The target is a MerR family transcriptional regulator from Eubacteriales: MKKYSLSIYCHTLNLEGEPAGIPVGSLGLHPEMLERLVALGILEVRRGMVTPDQVRRLQKIFRLRGTLGVNLTGAAVIVDLLERMEKLEDELERLRRTFL

The starting binder is an antibody Fv, with heavy (HC) and light (LC) chains each numbered sequentially: VH: DVQLQESGPSLVKPSQTLSLTCSVTGDSVTSNVFSWIRKFPGNRLEYMGYVSSSGRTYYNPSLKSRISITRDTSKNQYYLDLNSVTTEDTATYYCANDFLEYWGQGTLVTVSA VL: DIVLTQSPATLSVTPGNSVSLSCRASQSIDDFLHWYQQKSHESPRLLIKAASTLMSGIPSRFSGSGSGTDFTLSINSVETEDFGMYFCQQGFSQNLTFGGGTKLEIK

Co-folded model of the target and the binder:
């Protein structure tokens, strides 16, 4: 049985001088929830801001938690796995084009 | 360690504004989130709202039209204003930090004519 | 709002015996459930955070368990200083809510 590790860190830092973020305070989440999401690696907050991609990812996590009845950690693992599957599908399509 | 202390009047007349101060030591009102909670007669606790480290506020929807939470960073204090009070606002009012780990001692506010 | 229902409303116990207090959430709150003790004329004291994490300085006879909707605070070998009110509180939603409390009293 393979052991899955949760690796859902937001890997991209906002560039200095580019206001491409969403204020974390506008998310409608209590600070306790925000701290938990940061600790789980679901959010990365820079200068009080999160990226639109992070917000979309968070919305997927909460939606899956609600529809599947899993906890936040379980929903985050599912989203991470779905993203990895999408990347693999994209790579397969790229390779198919290269050889055909 | 963080310490919080409520202060303000113990008696307020109906229709007036209830104004309370929380003095914070051991932390900064700009470094954390700070909340107001009240306890009614009969042991019911109600979360009232918070002011964040950036100064953004959240208010319990049941109080939204009447409540204001502000702060003074130079005094390291934050404040509760509750407008148009009635006898149903009689309660012990507490200030508390994020995660409600440290609470003030509480101050009983009675609303009566 | 997320409703927290505590039971029983009152629990009478002889010192030395063990008790369990129940808190039930109206929807899943994962482990975002906290337990407080409040004695007469005192402010609430955080005992357990995140369902099961015992706070520093709280006696080891206190423990918490549960996740999702059903949560339990257990006190092994109740001492006379443990009598008072116990509240659960959820931190899952932005509008934090508290349970109605359980009064722990001497039998």
């Amino acid at each position: 049985m393979k052991k899955y590790s949760l690796s859902i860190y937001c890997h991209t830092l906002n560039l200095e001088g580019e206001p491409a973020g969403i204020p974390v305070g506008s998310l409608g989440l209590h600070p306790e929830m925000l701290e938990r999401l940061v600790a789980l690696g679901i959010l990365e907050v820079r200068r009080g801001m999160v990226t639109p991609d992070q917000v979309r990812r968070l919305q997927k996590i909460f939606r899956l938690r609600g529809t599947l009845g899993v906890n936040l950690t379980g929903a985050a693992v599912i989203v991470d796995l779905l993203e990895r599957m999408e990347k693999l599908e994209d790579e397969l399509e790229r390779l198919r084009r290269t050889f055909l | 360690d963080v310490q919080l202390q409520e202060s303000g009047p113990s008696l307020v007349k109906p229709s007036q504004t209830l104004s309370l101060t929380c003095s914070v030591t051991g932390d900064s009102v700009t470094s954390n989130v700070f909340s107001w909670i009240r306890k009614f007669p009969g042991n019911r606790l109600e979360y009232m709202g918070y002011v964040s480290s950036s100064g953004r506020t959240y208010y319990n929807p049941s109080l939204k039209s009447r409540i204001s939470i502000t702060r003074d960073t130079s005094k390291n204090q934050y404040y509760l204003d509750l407008n148009s009070v009635t006898t149903e606002d009689t309660a012990t009012y507490y200030c508390a930090n994020d995660f409600l780990e440290y609470w003030g001692q509480g101050t009983l506010v009675t609303v009566s004519a | 709002d997320i409703v927290l229902t505590q039971s029983p409303a009152t629990l009478s116990v002889t010192p030395g015996n063990s008790v369990s207090l129940s808190c039930r959430a109206s929807q899943s709150i994962d482990d975002f459930l906290h337990w407080y003790q409040q004695k007469s004329h005192e402010s609430p004291r955080l005992l357990i955070k995140a369902a099961s994490t015992l706070m520093s300085g709280i006696p080891s006879r206190f423990s918490g368990s549960g996740s999702g909707t059903d949560f339990t605070l257990s006190i092994n070998s109740v001492e006379t200083e443990d009598f008072g009110m116990y509240f659960c509180q959820q931190g899952f939603s932005q509008n934090l809510t508290f349970g109605g409390g359980t009064k722990l009293e001497i039998k």

Every structure and outcome here reflects a model's prediction of the interface, and none comes from a lab measurement.

The first candidate is LC I29L + LC L96M. LC Ile29, in CDR-L1, only grazes target Arg65, while LC Leu96, in CDR-L3, rests against target His30. The pair likely makes a much looser binder than the reference, meaning the best design so far, which for now is the starting one. The model cannot place this candidate reliably, so there are no new contacts to read. Both edits keep a hydrophobic side chain, which suggests that shape matters at one position or both.

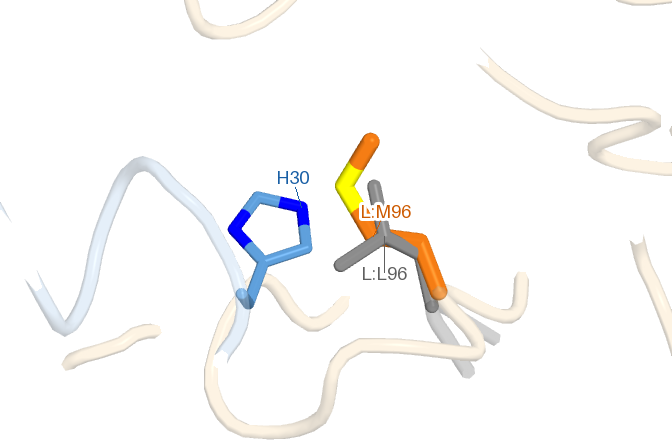
LC L96M beside target His30, with the old side chain in gray, the new one in orange and the target in blue. Throughout, dashed lines are the polar contacts of just the one model drawn; the text goes by what most predictions agree on, which may be fewer bonds.

Next comes HC Y50F + LC F92I. HC Tyr50, in CDR-H2, lies against target His30 and Pro31, and LC Phe92, in CDR-L3, against target Met33 and Arg65. With these edits, the binder's predicted hold on the target loosens sharply, and no dependable structure emerges. Losing the tyrosine hydroxyl or the flat ring of LC Phe92 could be responsible, but a paired edit cannot tell us which.

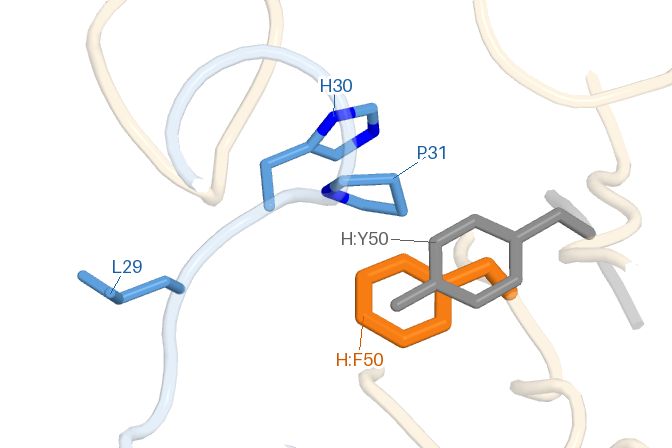
HC Y50F with target Leu29, His30 and Pro31.

HC F99Q replaces a CDR-H3 ring that leans on target Glu32 and Glu35. Per the model, this edit probably impairs recognition of the target. The binding arrangement becomes uncertain. Glutamine can hydrogen bond to glutamate, but it may be a poor substitute for a broad, rigid surface against this helix.

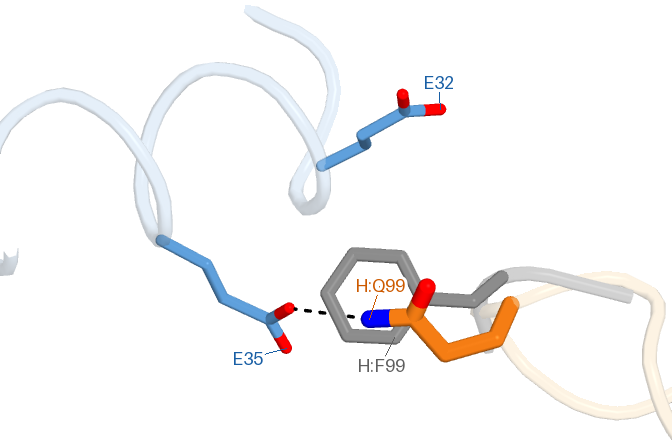
HC F99Q with target Glu32 and Glu35.

LC G91S adds a small polar side chain in CDR-L3, where glycine just brushes target Glu32 and Met33. Think of it as a large predicted downgrade to binding. The model settles on no clear complex, leaving the cause open. Serine may restrict the backbone or bury a hydroxyl without gaining enough contact in return.

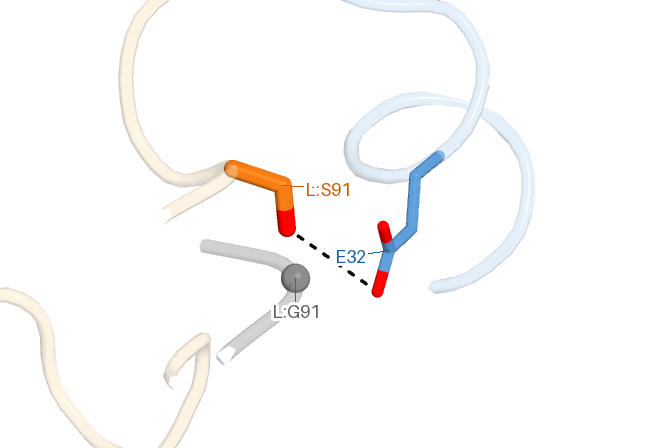
LC G91S with target Glu32.

HC D98N + LC D30N neutralizes two aspartates. HC Asp98, in CDR-H3, sits near the like charge of target Glu35. LC Asp30, in CDR-L1, forms a salt bridge with target Arg65, touches target Asn71 and hydrogen bonds to the backbone of target Leu72. In this candidate, predicted recognition is far poorer than in the reference, with no trustworthy placement. Any relief of repulsion on the HC side may be outweighed by the loss of the LC salt bridge.

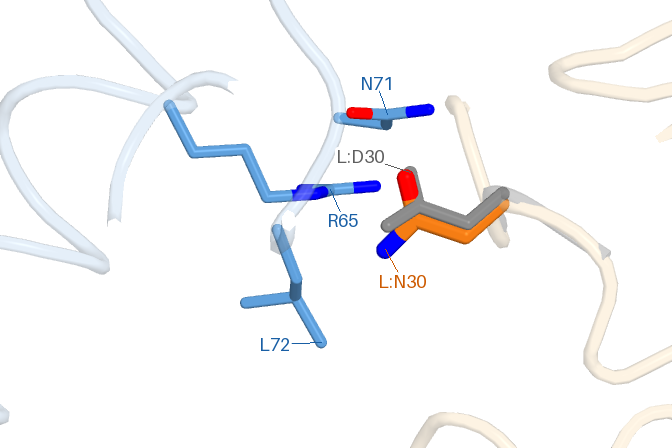
LC D30N, overlaid on the reference pose, with target Arg65, Asn71 and Leu72.

LC S28L + LC I29L changes neighbors in CDR-L1. LC Ser28 hydrogen bonds to target Arg65 through both backbone and side chain, and LC Ile29 lightly touches the same arginine. Binding is expected to fall steeply relative to the reference, and the model finds no convincing fit. Leucine cannot replace the serine hydroxyl, but LC I29L was also in the first candidate and is just as much a suspect.

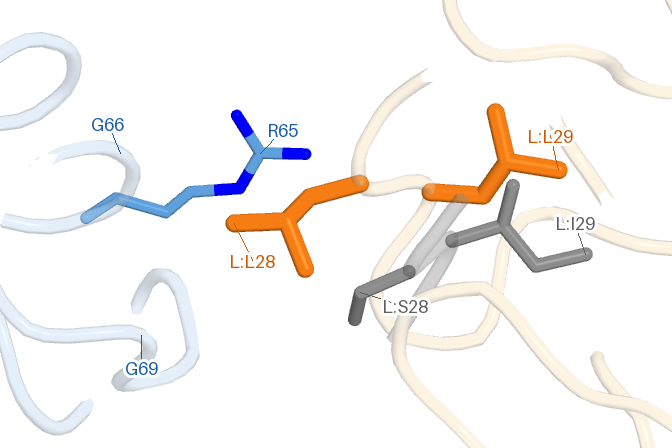
LC S28L + LC I29L with target Arg65, Gly66 and Gly69.

LC D30S edits only the aspartate that engages target Arg65, Asn71 and Leu72. It likely makes the binder far looser than the reference. Although the resulting complex is too uncertain to inspect, the loss can be assigned to this position. Serine, like the earlier asparagine, is polar but uncharged, so the negative charge facing target Arg65 is probably important.

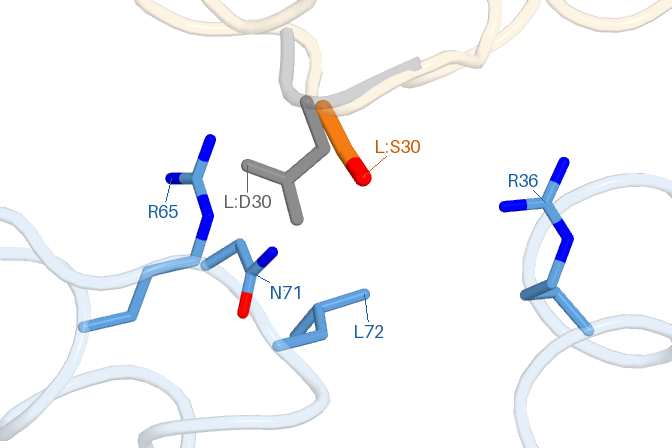
LC D30S, overlaid on the reference pose, with target Arg36, Arg65, Asn71 and Leu72.

LC S93Y + LC L96F brings aromatic rings to two CDR-L3 positions near target His30, which LC Ser93 skims and LC Leu96 presses against. With this pair, the modelled hold loosens greatly. No reliable structure shows why, though the space around this target loop may be too tight for the added bulk.

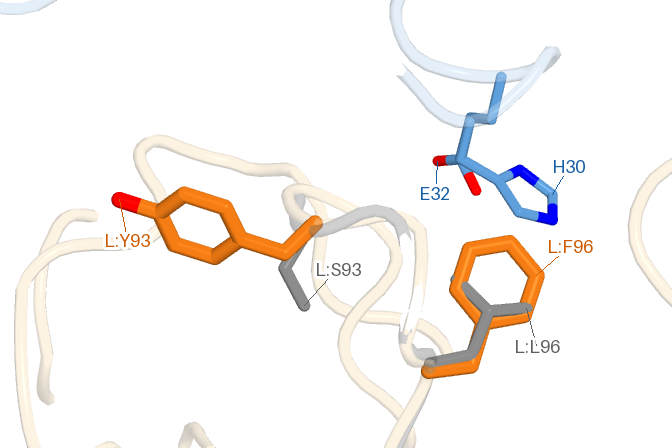
LC S93Y + LC L96F, overlaid on the reference pose, with target His30 and Glu32.

LC S28F + LC F32G adds one ring to CDR-L1 and removes another. LC Ser28 hydrogen bonds to target Arg65, while LC Phe32 nestles among target Glu32, Met33, Arg36 and Leu72. Per the model, the pair probably impairs recognition severely, and the binder's position is unresolved. Removing a ring that spans two target helices is a plausible cause, though the lost serine hydroxyl may contribute.

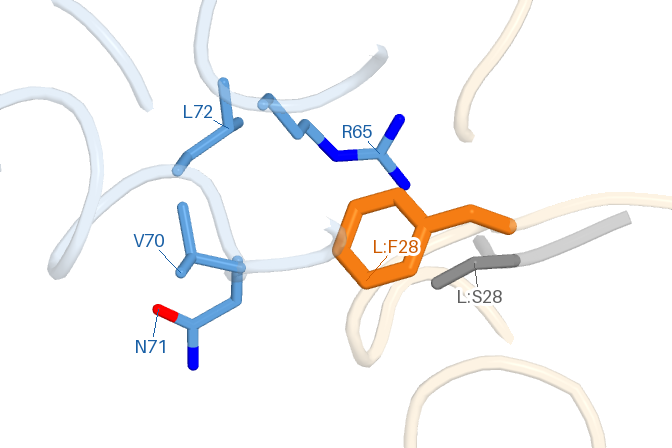
LC S28F, overlaid on the reference pose, with target Arg65, Val70, Asn71 and Leu72.

HC F99Y + LC G91Y revisits HC Phe99, which lies against target Glu32 and Glu35, and LC Gly91, which scarcely reaches target Glu32 and Met33. Think of this pair as a predicted upgrade to binding, and both edits pass into the new reference.

HC Tyr99 keeps the ring's contacts and adds a hydrogen bond to target Glu35. LC Tyr91 fits against target Glu32, Met33 and Arg36 and hydrogen bonds to that arginine. Nearby, framework residue HC Tyr47 gains packing against target His30, while LC Phe32 loses touch with target Glu32. Tyrosine probably suits this charged helix because its ring covers the nonpolar stems of the side chains while its hydroxyl meets their tips. The earlier glutamine and serine offered polarity without a ring. Neither tyrosine can be credited alone.

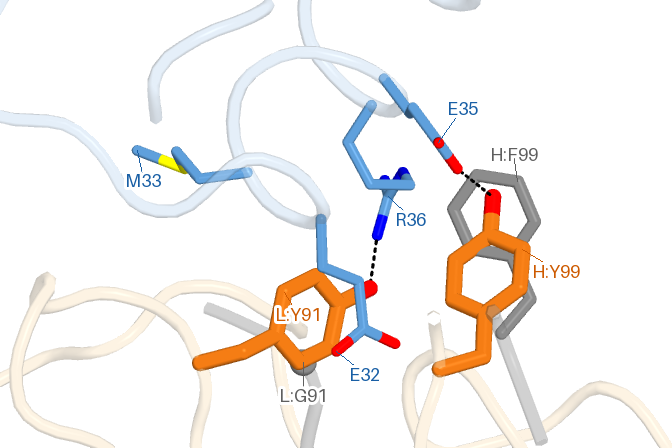
HC F99Y + LC G91Y with target Glu32, Met33, Glu35 and Arg36.

LC Y91R + LC Q94Y replaces the new tyrosine facing target Glu32, Met33 and Arg36, along with a CDR-L3 glutamine resting on target Gly28 and Leu29. In this candidate, computed recognition is much poorer than in the reference, and no well-defined complex forms. Arginine might be repelled by target Arg36, or the ring at LC position 94 might fit the target loop badly.

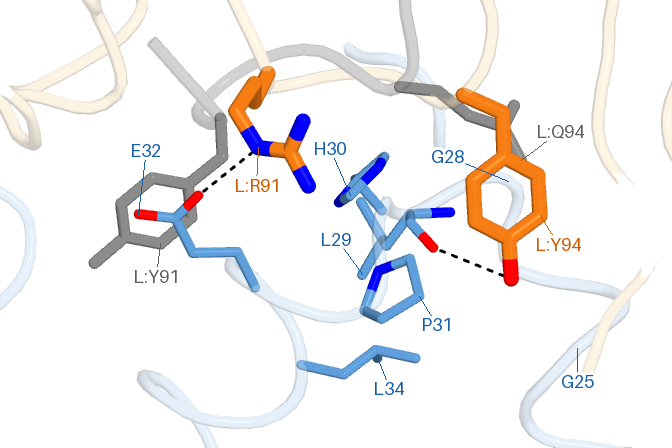
LC Y91R + LC Q94Y with target Gly25, Gly28, Leu29, His30, Pro31, Glu32 and Leu34.

LC S28D + LC A50Y alters the serine bonded to target Arg65 and a CDR-L2 alanine in marginal contact with target Arg36. Binding is expected to drop far below that of the reference. The model offers no firm geometry. An aspartate near arginine looks attractive on paper, but it could repel the binder's own LC Asp30, and the tyrosine could crowd target Arg36.

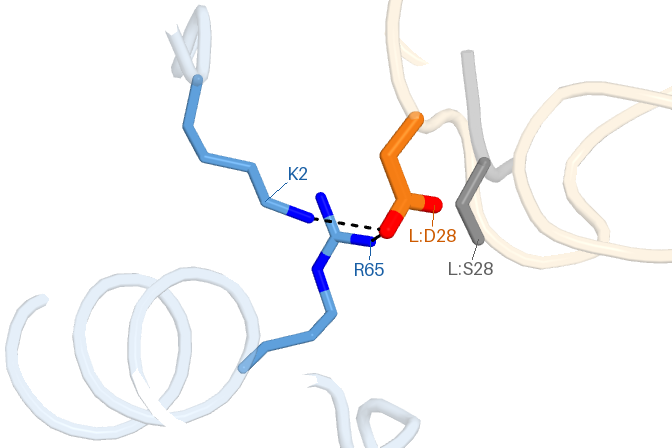
LC S28D with target Lys2 and Arg65.

LC D31F + LC S93T changes a CDR-L1 aspartate that forms a salt bridge with target Arg36 and the serine that skims target His30. Together they likely make a much looser binder. With no credible placement to examine, the lost charge pair is the simplest explanation, although branched threonine may also be awkward in CDR-L3.

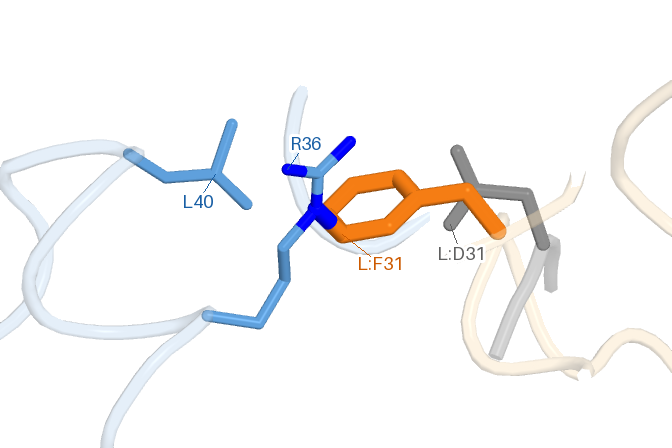
LC D31F with target Arg36 and Leu40.

HC Y99K + LC F32W edits two aromatic contacts. HC Tyr99 covers target Glu32 and Glu35 and hydrogen bonds to the latter, and LC Phe32 meets target Met33, Arg36 and Leu72. With these edits, the predicted hold weakens drastically, and the complex is poorly defined. Lysine complements the glutamates in charge but, like glutamine, lacks a ring. Tryptophan may also be too large for the phenylalanine's niche.

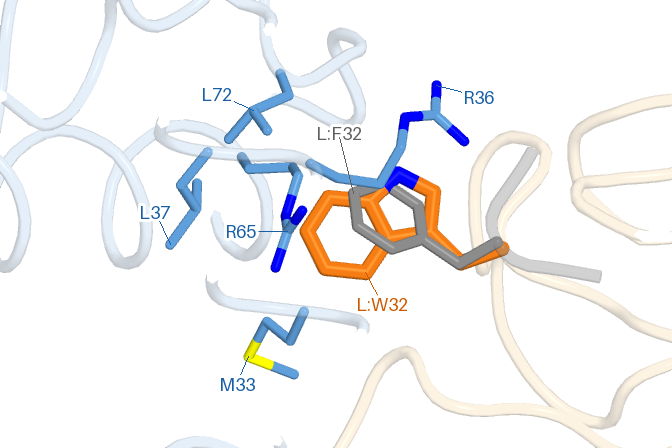
LC F32W with target Met33, Arg36, Leu37, Arg65 and Leu72.

HC D98M + LC S28Y removes the negative charge near target Glu35 and replaces the serine bonded to target Arg65. Per the model, this pair probably impairs recognition. HC Met98 now contacts target Pro31 and Glu32. LC Tyr28 lies against target Arg65 without the former hydrogen bonds, and HC Tyr47 loses its packing against target His30. The added nonpolar contact apparently does not repay these losses.

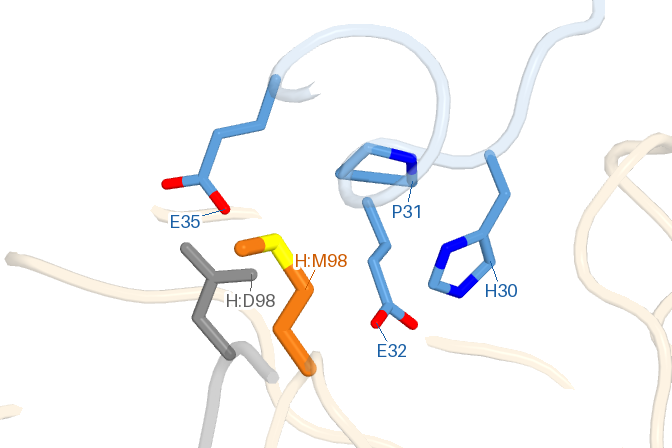
HC D98M with target His30, Pro31, Glu32 and Glu35.

LC S28R puts a long, positive side chain in place of that same serine, the hydrogen-bonding partner of target Arg65. Think of it as an upgrade to modelled binding, and it joins the two tyrosines in the reference.

LC Arg28 keeps its backbone hydrogen bond to target Arg65, adds hydrogen bonds to the backbone of target Arg65 and Val70, and lies along target Arg65 and Gly69. These gains seem to outweigh having two positive charges close together. Arginine combines reach with hydrogen bond donors in a way that the leucine, phenylalanine, aspartate and tyrosine tried here do not, though each of those came with a second edit.

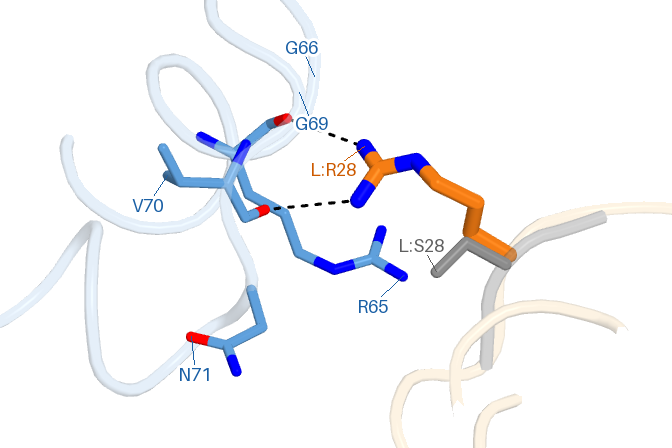
LC S28R with target Arg65, Gly66, Gly69, Val70 and Asn71.

HC E101R + LC S93G reverses the charge of a CDR-H3 residue that has no lasting contact with the target and removes the side chain of the serine grazing target His30. In this candidate, predicted recognition is improved over the reference, and both edits are kept.

HC Arg101 still makes no consistent contact, while LC Gly93 forms a backbone-to-backbone hydrogen bond with target His30. HC Tyr99 now also reaches target His30 and Pro31, and LC Phe92 reaches target Leu72. Glycine may let CDR-L3 settle closer than serine, threonine or tyrosine would. The contacts do not explain any role for HC Arg101, but an indirect one cannot be excluded.

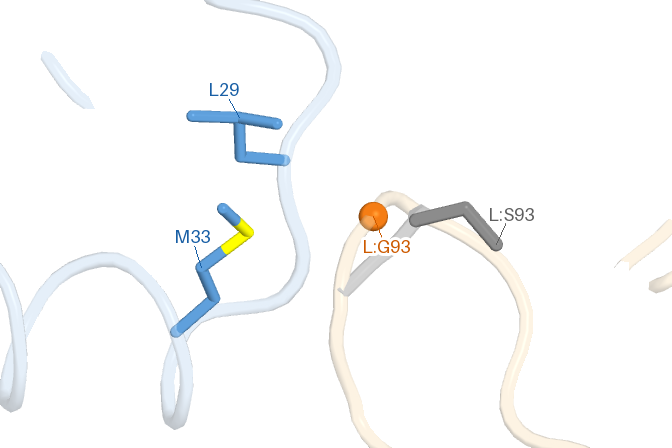
LC S93G with target Leu29 and Met33.

The best design overall carries HC F99Y + HC E101R + LC S28R + LC G91Y + LC S93G. Its interface is modelled with confidence, and it is predicted to bind far better than the starting design. Its sequence is: VH: DVQLQESGPSLVKPSQTLSLTCSVTGDSVTSNVFSWIRKFPGNRLEYMGYVSSSGRTYYNPSLKSRISITRDTSKNQYYLDLNSVTTEDTATYYCANDYLRYWGQGTLVTVSA VL: DIVLTQSPATLSVTPGNSVSLSCRASQRIDDFLHWYQQKSHESPRLLIKAASTLMSGIPSRFSGSGSGTDFTLSINSVETEDFGMYFCQQYFGQNLTFGGGTKLEIK

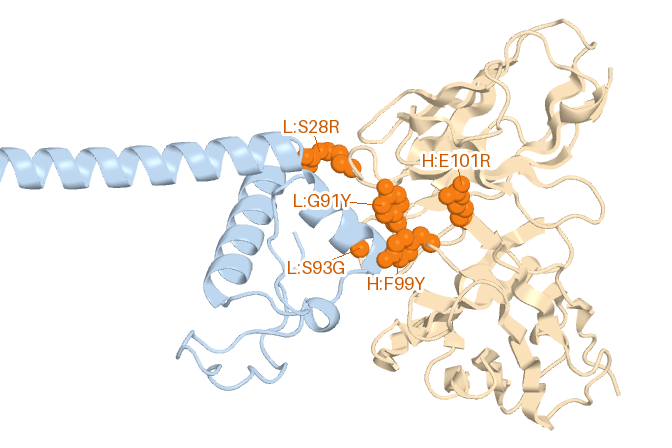
The whole final complex, with the target in pale blue, the binder in pale orange and the side chains that differ from the start as orange spheres.

For this target, the predictions favor aromatic rings with polar tips against the helix running from Pro31 through Arg36. HC Tyr99 and LC Tyr91 supply these, bonding to target Glu35 and Arg36, while LC Phe32 and LC Phe92 cover target Met33 and Leu72. They also favor acidic partners for the target's arginines, LC Asp30 for Arg65 and LC Asp31 for Arg36, and a long hydrogen bond donor at LC position 28 to reach the target backbone at Arg65 and Val70. Around target His30, the preferred arrangement keeps HC Tyr47, HC Tyr50 and LC Leu96, with glycine at LC position 93 making a backbone contact.

The predictions argue most directly against removing the charge at LC position 30, giving up the ring at HC position 99 or placing serine at LC position 91. Paired edits also caution against losing LC Asp31, resizing LC Phe32, putting hydrophobic residues at LC position 28 or adding bulk beside target His30. Charge matching alone is an unreliable guide here, since shape and backbone hydrogen bonds appear able to outweigh it.